The binder covers a patch of octanoyltransferase from Polaromonas sp. made largely of loops, many rich in glycine, together with short stretches of strand and helix. Hydrophobic and charged side chains lie side by side on this surface.

Target sequence: MNMEIRHLGRVDYLPTYEAMQAFTLERTAATPNSLWICEHPPVYTQGLAGKIEHVLNPGDIPVVQTNRGGQVTYHGPGQVVAYPLIDLKQAGYYVKEYVYRIEEAVIRTLSHFGVTGHRVPGAPGIYVRLDDPFSHARLRPSPQPSPKGRGSSTPVLLPPLPGEGGGGGGPDPDPFHSLGKIAALGIKVSRHCTYHGVALNVAMDLEPFSRINPCGYAGLKTVDLRTIGVSVTWQEAADVLGQKLSSYLAP

The starting design is a 90-residue minibinder: GFKEIEIEIAGKKVSFKVEEDEDPRKVKILKEYAEEFKKNVDKFKDLKFREKVFKKYVKKLEKEGLEDAYVELLGLAEYLKLSFKPYWNQ

In silico complex, binder last:
């Protein structure tokens, strides 16, 4: 099954969010899956667990309440935003596998640019070790994907694979020690159909992330490919991410 | 619209939103998770305990045919964990 890829360019967040809701409401069994790839002007979005007190000083950047899961995040120029609009029932897998596959697509995108991305149990998104952003050159496996066609009973909070070299090591209660968040995941599923998606930080003004403080993780850093020393264009990253998402979200 | 669900845990008010026309079975399960967190806030510091309870509530969603709400449960679980990290570290 081929996913229709739509490159929207730079588009305002609110009309795009409304368009995703309309697409999801109106689609039928005959509607092809779609992947929208875009860039937004500066905007803070709040998910269903978002609190206004975590938006410390938004300045002139608008804050939009949405129905995605999670808390507050930021979108702005230089961030690749991808919205997979997938009928999971037709694809033959459930939400847990969908989340895993998005994460794999991002990890594979980072690997294409020589960067090692990591999952953190219980924290959607992809992280980079700030002291060793290229360590996957040792070619150690990522966590294995769930089996096809069935909801998995495997917990999403699995620990990282042993032997990957440990920033942090030991029994540290801070799972984000020495990590920078390079991609954010925030999704919604309605009647087995997905919307919202994933944002990959390529080369952006990161200062707006400092104006939000989700729930006391003051030490969590946000990075982009440029900050970790990888110089690629928004379009190059968008093309690779789009290809990886199309591949990894296929049945 | 949205409606806000407030709960007080260990003297701190926290809240999360649901859509106004949300399936009441989903709302009930999310509220039950938050109440279990409230009842056991000190135990939720432990990763294994958090995983055990999270799995319990994923199974509750699955039994109701509400597996799509997995991401909303995950978001709520992450929000509560992060909200109480300072409390656990005192």

All structures and binding outcomes here come from computation, not measurement. Each mutation is made in the binder, on the running best, and is carried forward only if it ranks better.

## Lys85→Arg

Lys85, in the binder's third helix, rests against target Tyr217. What does Lys85→Arg do?

Predicted binding is improved, and this mutant becomes the running best. Arginine keeps Tyr217, touches target Pro175 and forms a salt bridge with target Asp172. Its longer reach may help, though a new contact need not be the cause of a gain.

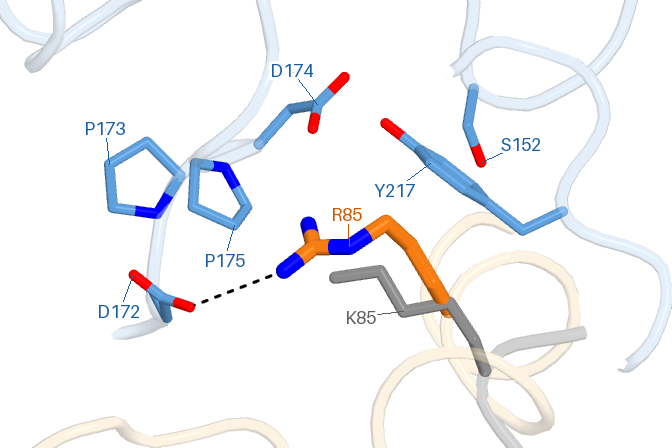
Lys85→Arg, with the old side chain gray, the new one orange and target residues blue, including Asp172, Pro175 and Tyr217. Here and below, any dashes link polar atoms that lie close in one sampled model; the description keeps to bonds found in a majority of the models.

## Leu74→Ile

Leu74, in the same helix, lies against target Gly122 and Pro124. How does its isomer fare in Leu74→Ile?

Predicted affinity falls sharply. Isoleucine finds no lasting contact, and the binder shifts. Binder Glu6 and Ser15 lose their hold on the target's Gly50–Lys51 loop. Branching close to the backbone probably denies isoleucine the reach of leucine.

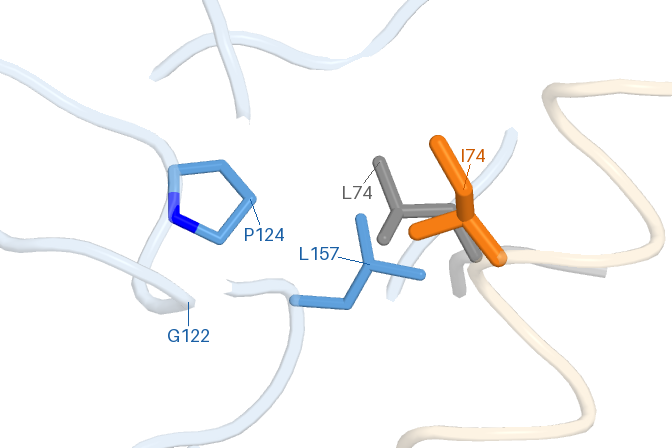
Leu74→Ile beside target Gly122 and Pro124.

## Tyr79→Leu

Tyr79, also in the third helix, touches target Ala49, Gly50, Gln71 and Cys215. What follows from Tyr79→Leu?

The mutant ranks worse. Leucine meets only target Ala49 and Lys51, and binder Glu6 and Ser15 again release their loop. A broad ring seems to fill this space better than a shorter, branched chain.

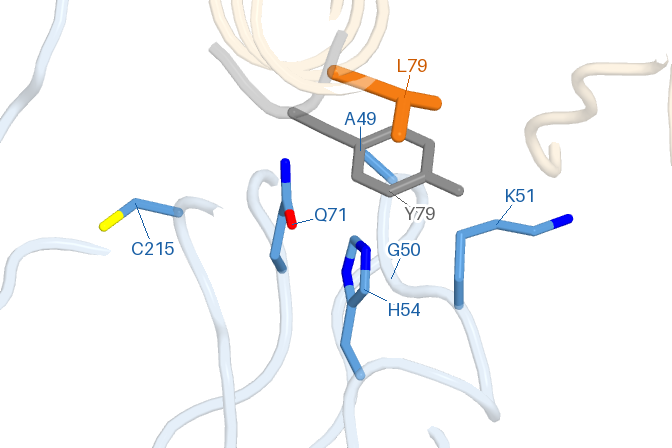
Tyr79→Leu with target Ala49, Gly50, Lys51, Gln71 and Cys215.

## Arg85→Ala

Binder Arg85 pairs with target Asp172 and touches Pro175 and Tyr217. What happens when Arg85→Ala trims it to a methyl group?

Predicted binding is essentially unchanged, so arginine stays. Alanine retains only the Tyr217 contact. The salt bridge therefore looks dispensable, and it cannot by itself explain arginine's advantage over lysine.

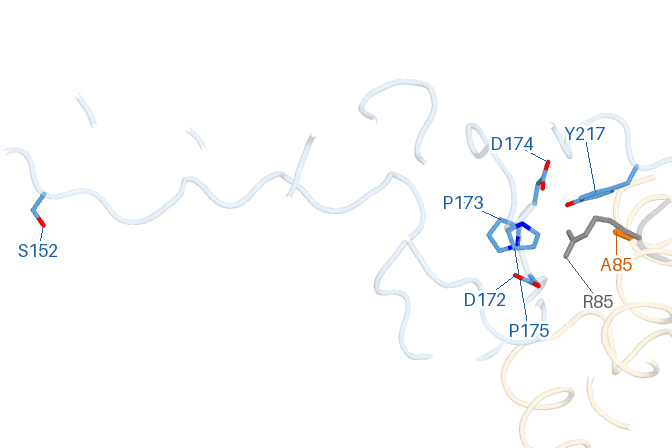
Arg85→Ala with target Asp172, Pro175 and Tyr217.

## Lys17→Tyr

Lys17, in the binder's second strand, touches target Leu48 and Gln65, with a backbone hydrogen bond to the former and a side-chain bond to the latter. How does Lys17→Tyr compare?

It ranks about the same and is not kept. Tyrosine trades Gln65 for target Gly50 while preserving the backbone bond, which may matter more than the side chain.

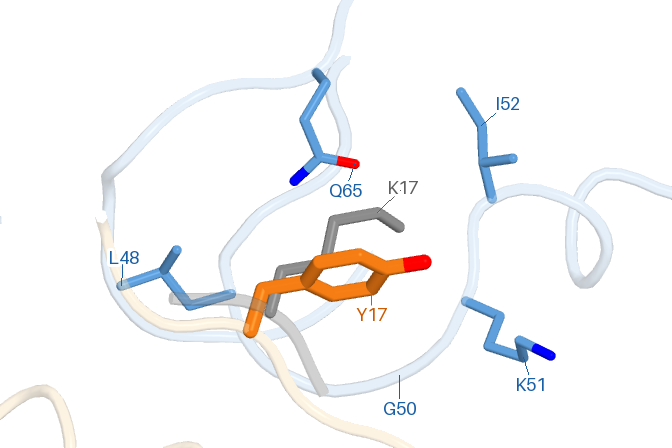
Lys17→Tyr near target Leu48, Gly50 and Gln65.

## Ser15→Val

On the same strand, Ser15 bonds backbone to backbone with target Gly50 and leans on Lys51. What is the effect of Ser15→Val?

The modelled interaction holds steady, and serine remains. Valine makes the same contacts, probably because it suits a strand and the hydrogen bond needs no hydroxyl.

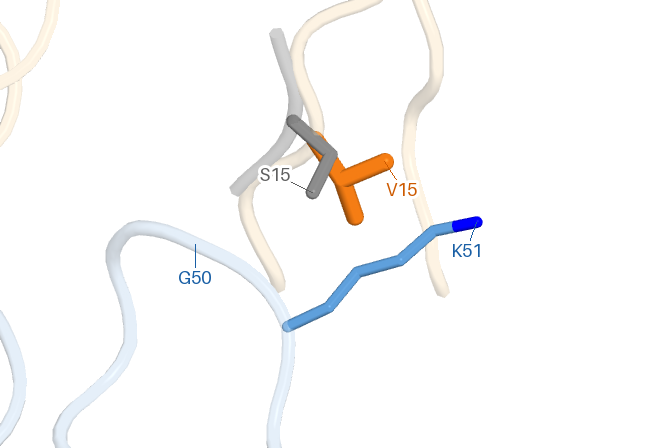
Ser15→Val beside target Gly50 and Lys51.

## Tyr79→Phe

Binder Tyr79 sits among target Ala49, Gly50, Gln71 and Cys215. What comes of removing its hydroxyl with Tyr79→Phe?

Predicted affinity stays level, and tyrosine is retained. Phenylalanine keeps all those partners except Cys215. Set beside the leucine result, this suggests that the aromatic ring is the useful part.

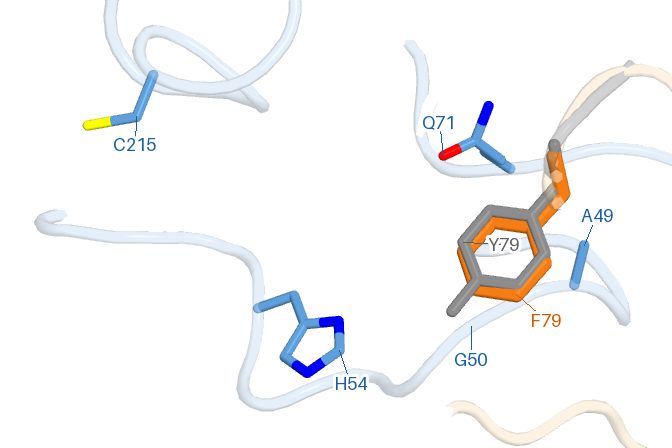
Tyr79→Phe with target Ala49, Gly50, Gln71 and Cys215.

## Phe2→Leu

Phe2, in the binder's first strand, lies across target Leu48, Gln65, Thr66 and Asn67. Where does Phe2→Leu rank?

It ranks far worse. Leucine reaches Leu48 and Gln65 but misses Thr66 and Asn67, and binder Glu6 and Ser15 lose their loop contacts. A flat ring may be needed to span this surface and seat the strands.

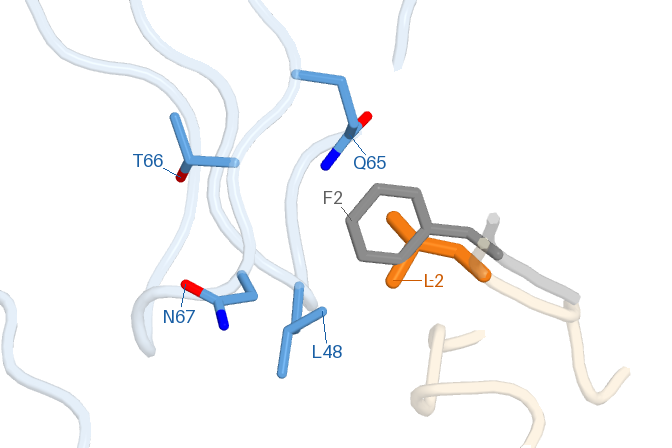
Phe2→Leu against target Leu48, Gln65, Thr66 and Asn67.

## Glu51→Val

Glu51, in the binder's second helix, only grazes target Pro121. How does the complex respond to Glu51→Val?

The mutation is predicted to destabilize it greatly. Valine merely brushes target Leu161, Pro162 and Glu164, while binder Glu6 and Ser15 let go of their loop. The local contacts do not explain so large an effect, though valine's low helix propensity might contribute.

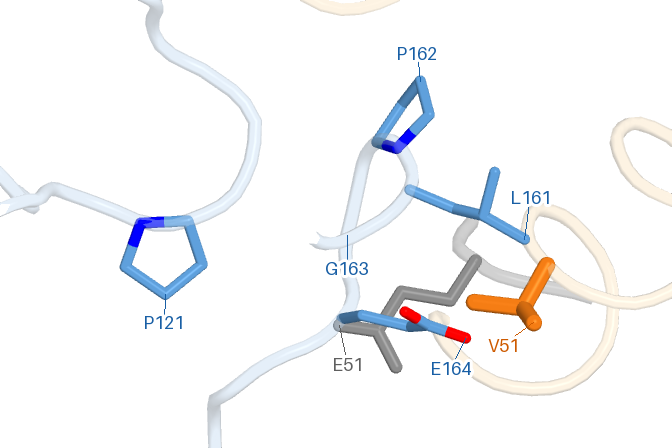
Glu51→Val near target Pro121, Leu161, Pro162 and Glu164.

## Tyr70→Trp

Tyr70, in the binder's third helix, presses against target Val95 and Lys96. What does the larger ring of Tyr70→Trp bring?

Predicted binding is reduced. Tryptophan has the same partners, but contacts vanish elsewhere: binder Glu6 with target Lys51, binder Asp68 with target Arg191, and binder Glu72 with target Leu48. The added bulk may nudge the interface out of alignment.

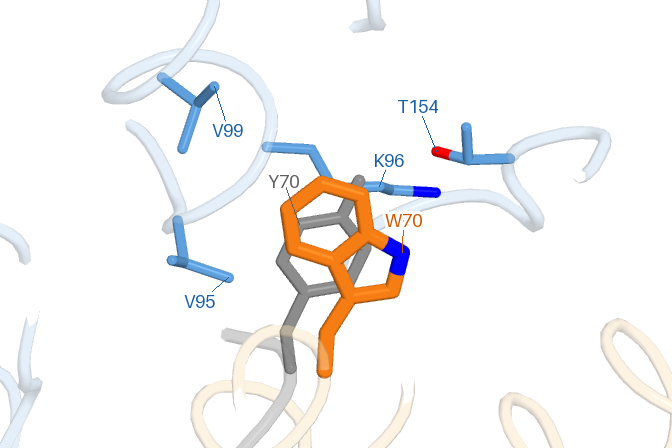
Tyr70→Trp beside target Val95, Lys96 and Val99.

## Phe2→Tyr

Binder Phe2 covers target Leu48 and Gln65 through Asn67. What if Phe2→Tyr adds a hydroxyl?

The ranking hardly moves, so phenylalanine stays. Tyrosine loses target Thr66 but keeps the other partners and hydrogen-bonds to the Asn67 backbone. Both rings outperform leucine, pointing to a preference for an aromatic side chain.

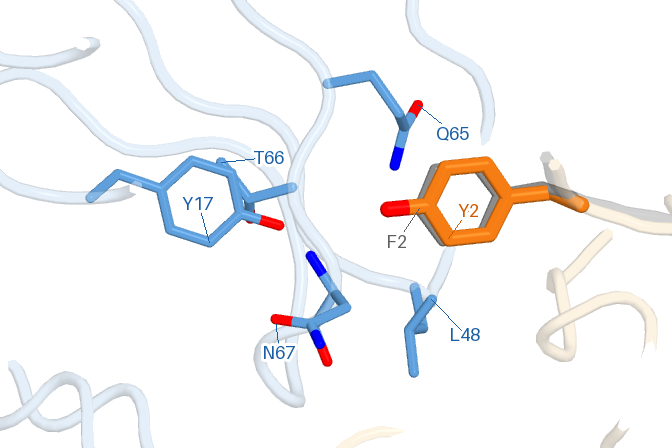
Phe2→Tyr with target Leu48, Gln65, Thr66 and Asn67.

## Val71→Pro

Val71, early in the binder's third helix, contacts target Ile187. How does Val71→Pro fare?

The modelled interaction gets stronger, making this mutant the running best. Proline keeps Ile187 and adds target Val95, while binder Glu78 gains target Pro124. Proline often disrupts the middle of a helix but is tolerated near the start. Here its ring may fit the hydrophobic patch while stiffening the backbone.

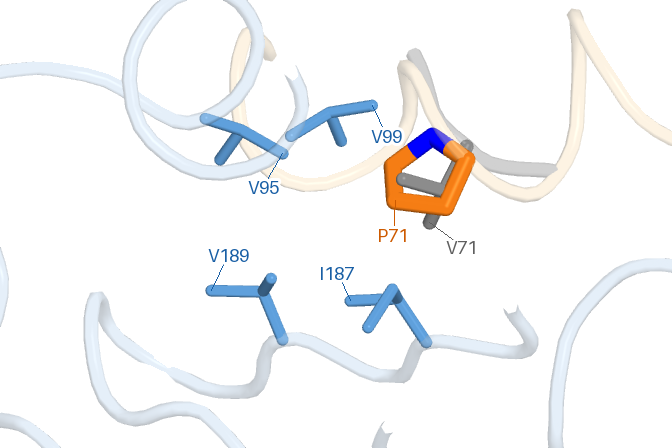
Val71→Pro among target Val95, Val99, Ile187 and Val189.

## Asp68→Leu

Nearby, binder Asp68 touches target Val189 and hydrogen-bonds to the backbone of Arg191 and His192. What does Asp68→Leu change?

Predicted affinity falls steeply. Leucine contacts target Val95, Val189 and His192, but its side chain cannot form hydrogen bonds. Binder Glu6 and Ser15 also lose their loop. The carboxylate probably anchors the helix in a way that hydrophobic contact cannot replace.

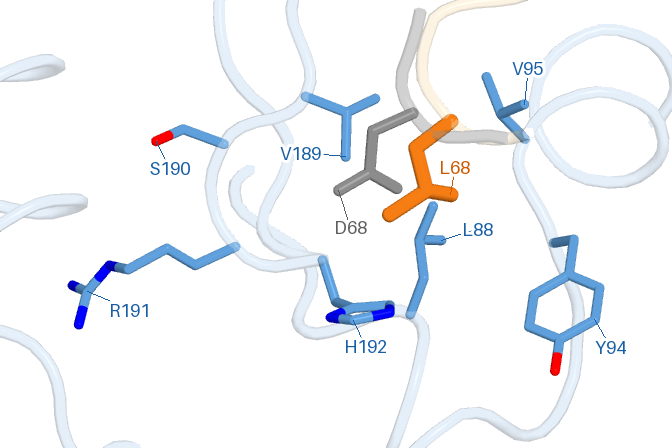
Asp68→Leu with target Val95, Val189, Arg191 and His192.

## Pro86→Leu

Pro86, late in the binder's third helix, has only a glancing contact with target Cys215. Does Pro86→Leu alter the ranking?

Not appreciably, and proline is retained. Leucine just skims target Gly216, so both side chains seem too peripheral to contribute much.

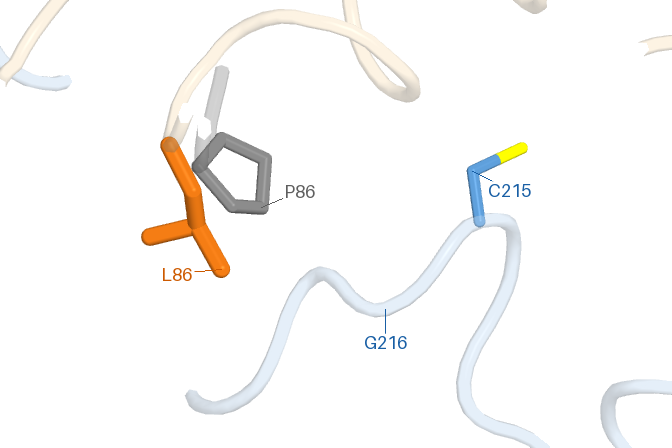
Pro86→Leu near target Cys215 and Gly216.

## Leu47→His

Leu47, in the binder's second helix, lightly brushes target Gly163 and Asp172. What results from Leu47→His?

Predicted binding is much as before, and the mutation is not kept. Histidine settles against target Gly165, in a glycine-rich loop that may be too flexible to reward the contact.

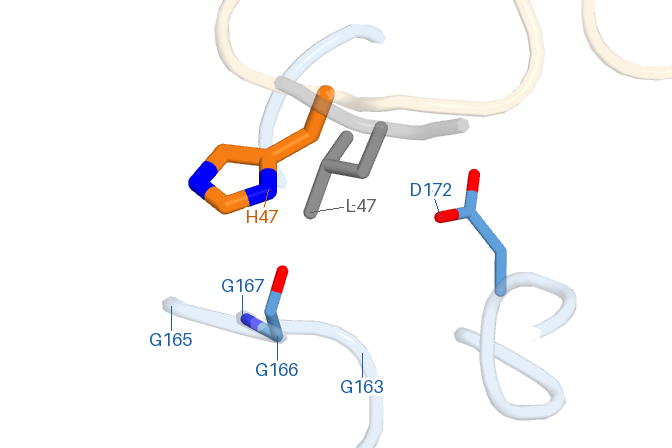
Leu47→His near target Gly163, Gly165 and Asp172.

## Lys48→Tyr

The next binder residue, Lys48, scarcely reaches target Gly167 and Gly168. How does Lys48→Tyr compare with the running best?

The two rank about equally, so lysine stays. Tyrosine makes only faint contact with target Gly166 and Gly167, which apparently offer its ring no pocket.

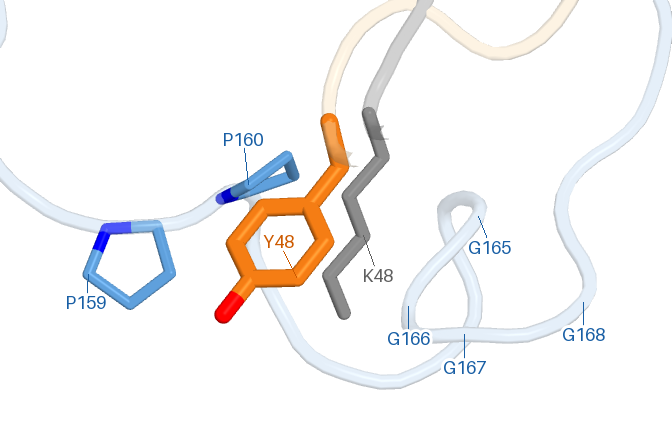
Lys48→Tyr near target Gly166, Gly167 and Gly168.

## What this target wants

The best design overall carries Lys85→Arg and Val71→Pro. It ranks far better than the start, and its interface is predicted with confidence.

Final sequence: GFKEIEIEIAGKKVSFKVEEDEDPRKVKILKEYAEEFKKNVDKFKDLKFREKVFKKYVKKLEKEGLEDAYPELLGLAEYLKLSFRPYWNQ

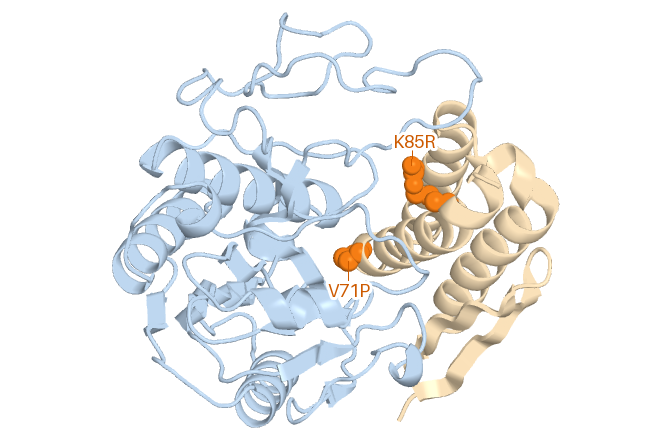
The final complex, with the target pale blue, the binder pale orange, and binder Pro71 and Arg85 as orange spheres.

The predictions favor a binder that engages this surface with both a helix and a pair of strands. Along the third helix, they favor aspartate at 68 to bond with the target backbone, proline at 71 against target Val95 and Ile187, leucine at 74 against target Gly122 and Pro124, and tyrosine or phenylalanine at 79. Tyrosine is preferred to tryptophan at 70. At 85, arginine ranks above lysine, but alanine does about as well.

On the strands, the predictions favor an aromatic ring at binder position 2. Positions 15 and 17 pair with the backbone of target Gly50 and Leu48 and tolerate the substitutions tried. Binder Glu6 loses its salt bridge to target Lys51 in every mutant that ranks worse, so it may mark a well-seated binder, although no mutation tests it directly.

The changes to avoid, by these predictions, are leucine in place of the rings at 2 and 79 or the aspartate at 68, extra bulk at 70, and the β-branched residues tried at helical positions 51 and 74. Changes at the lightly touching positions 47, 48 and 86 make little difference, but position 51 shows that slight contact does not guarantee a safe mutation.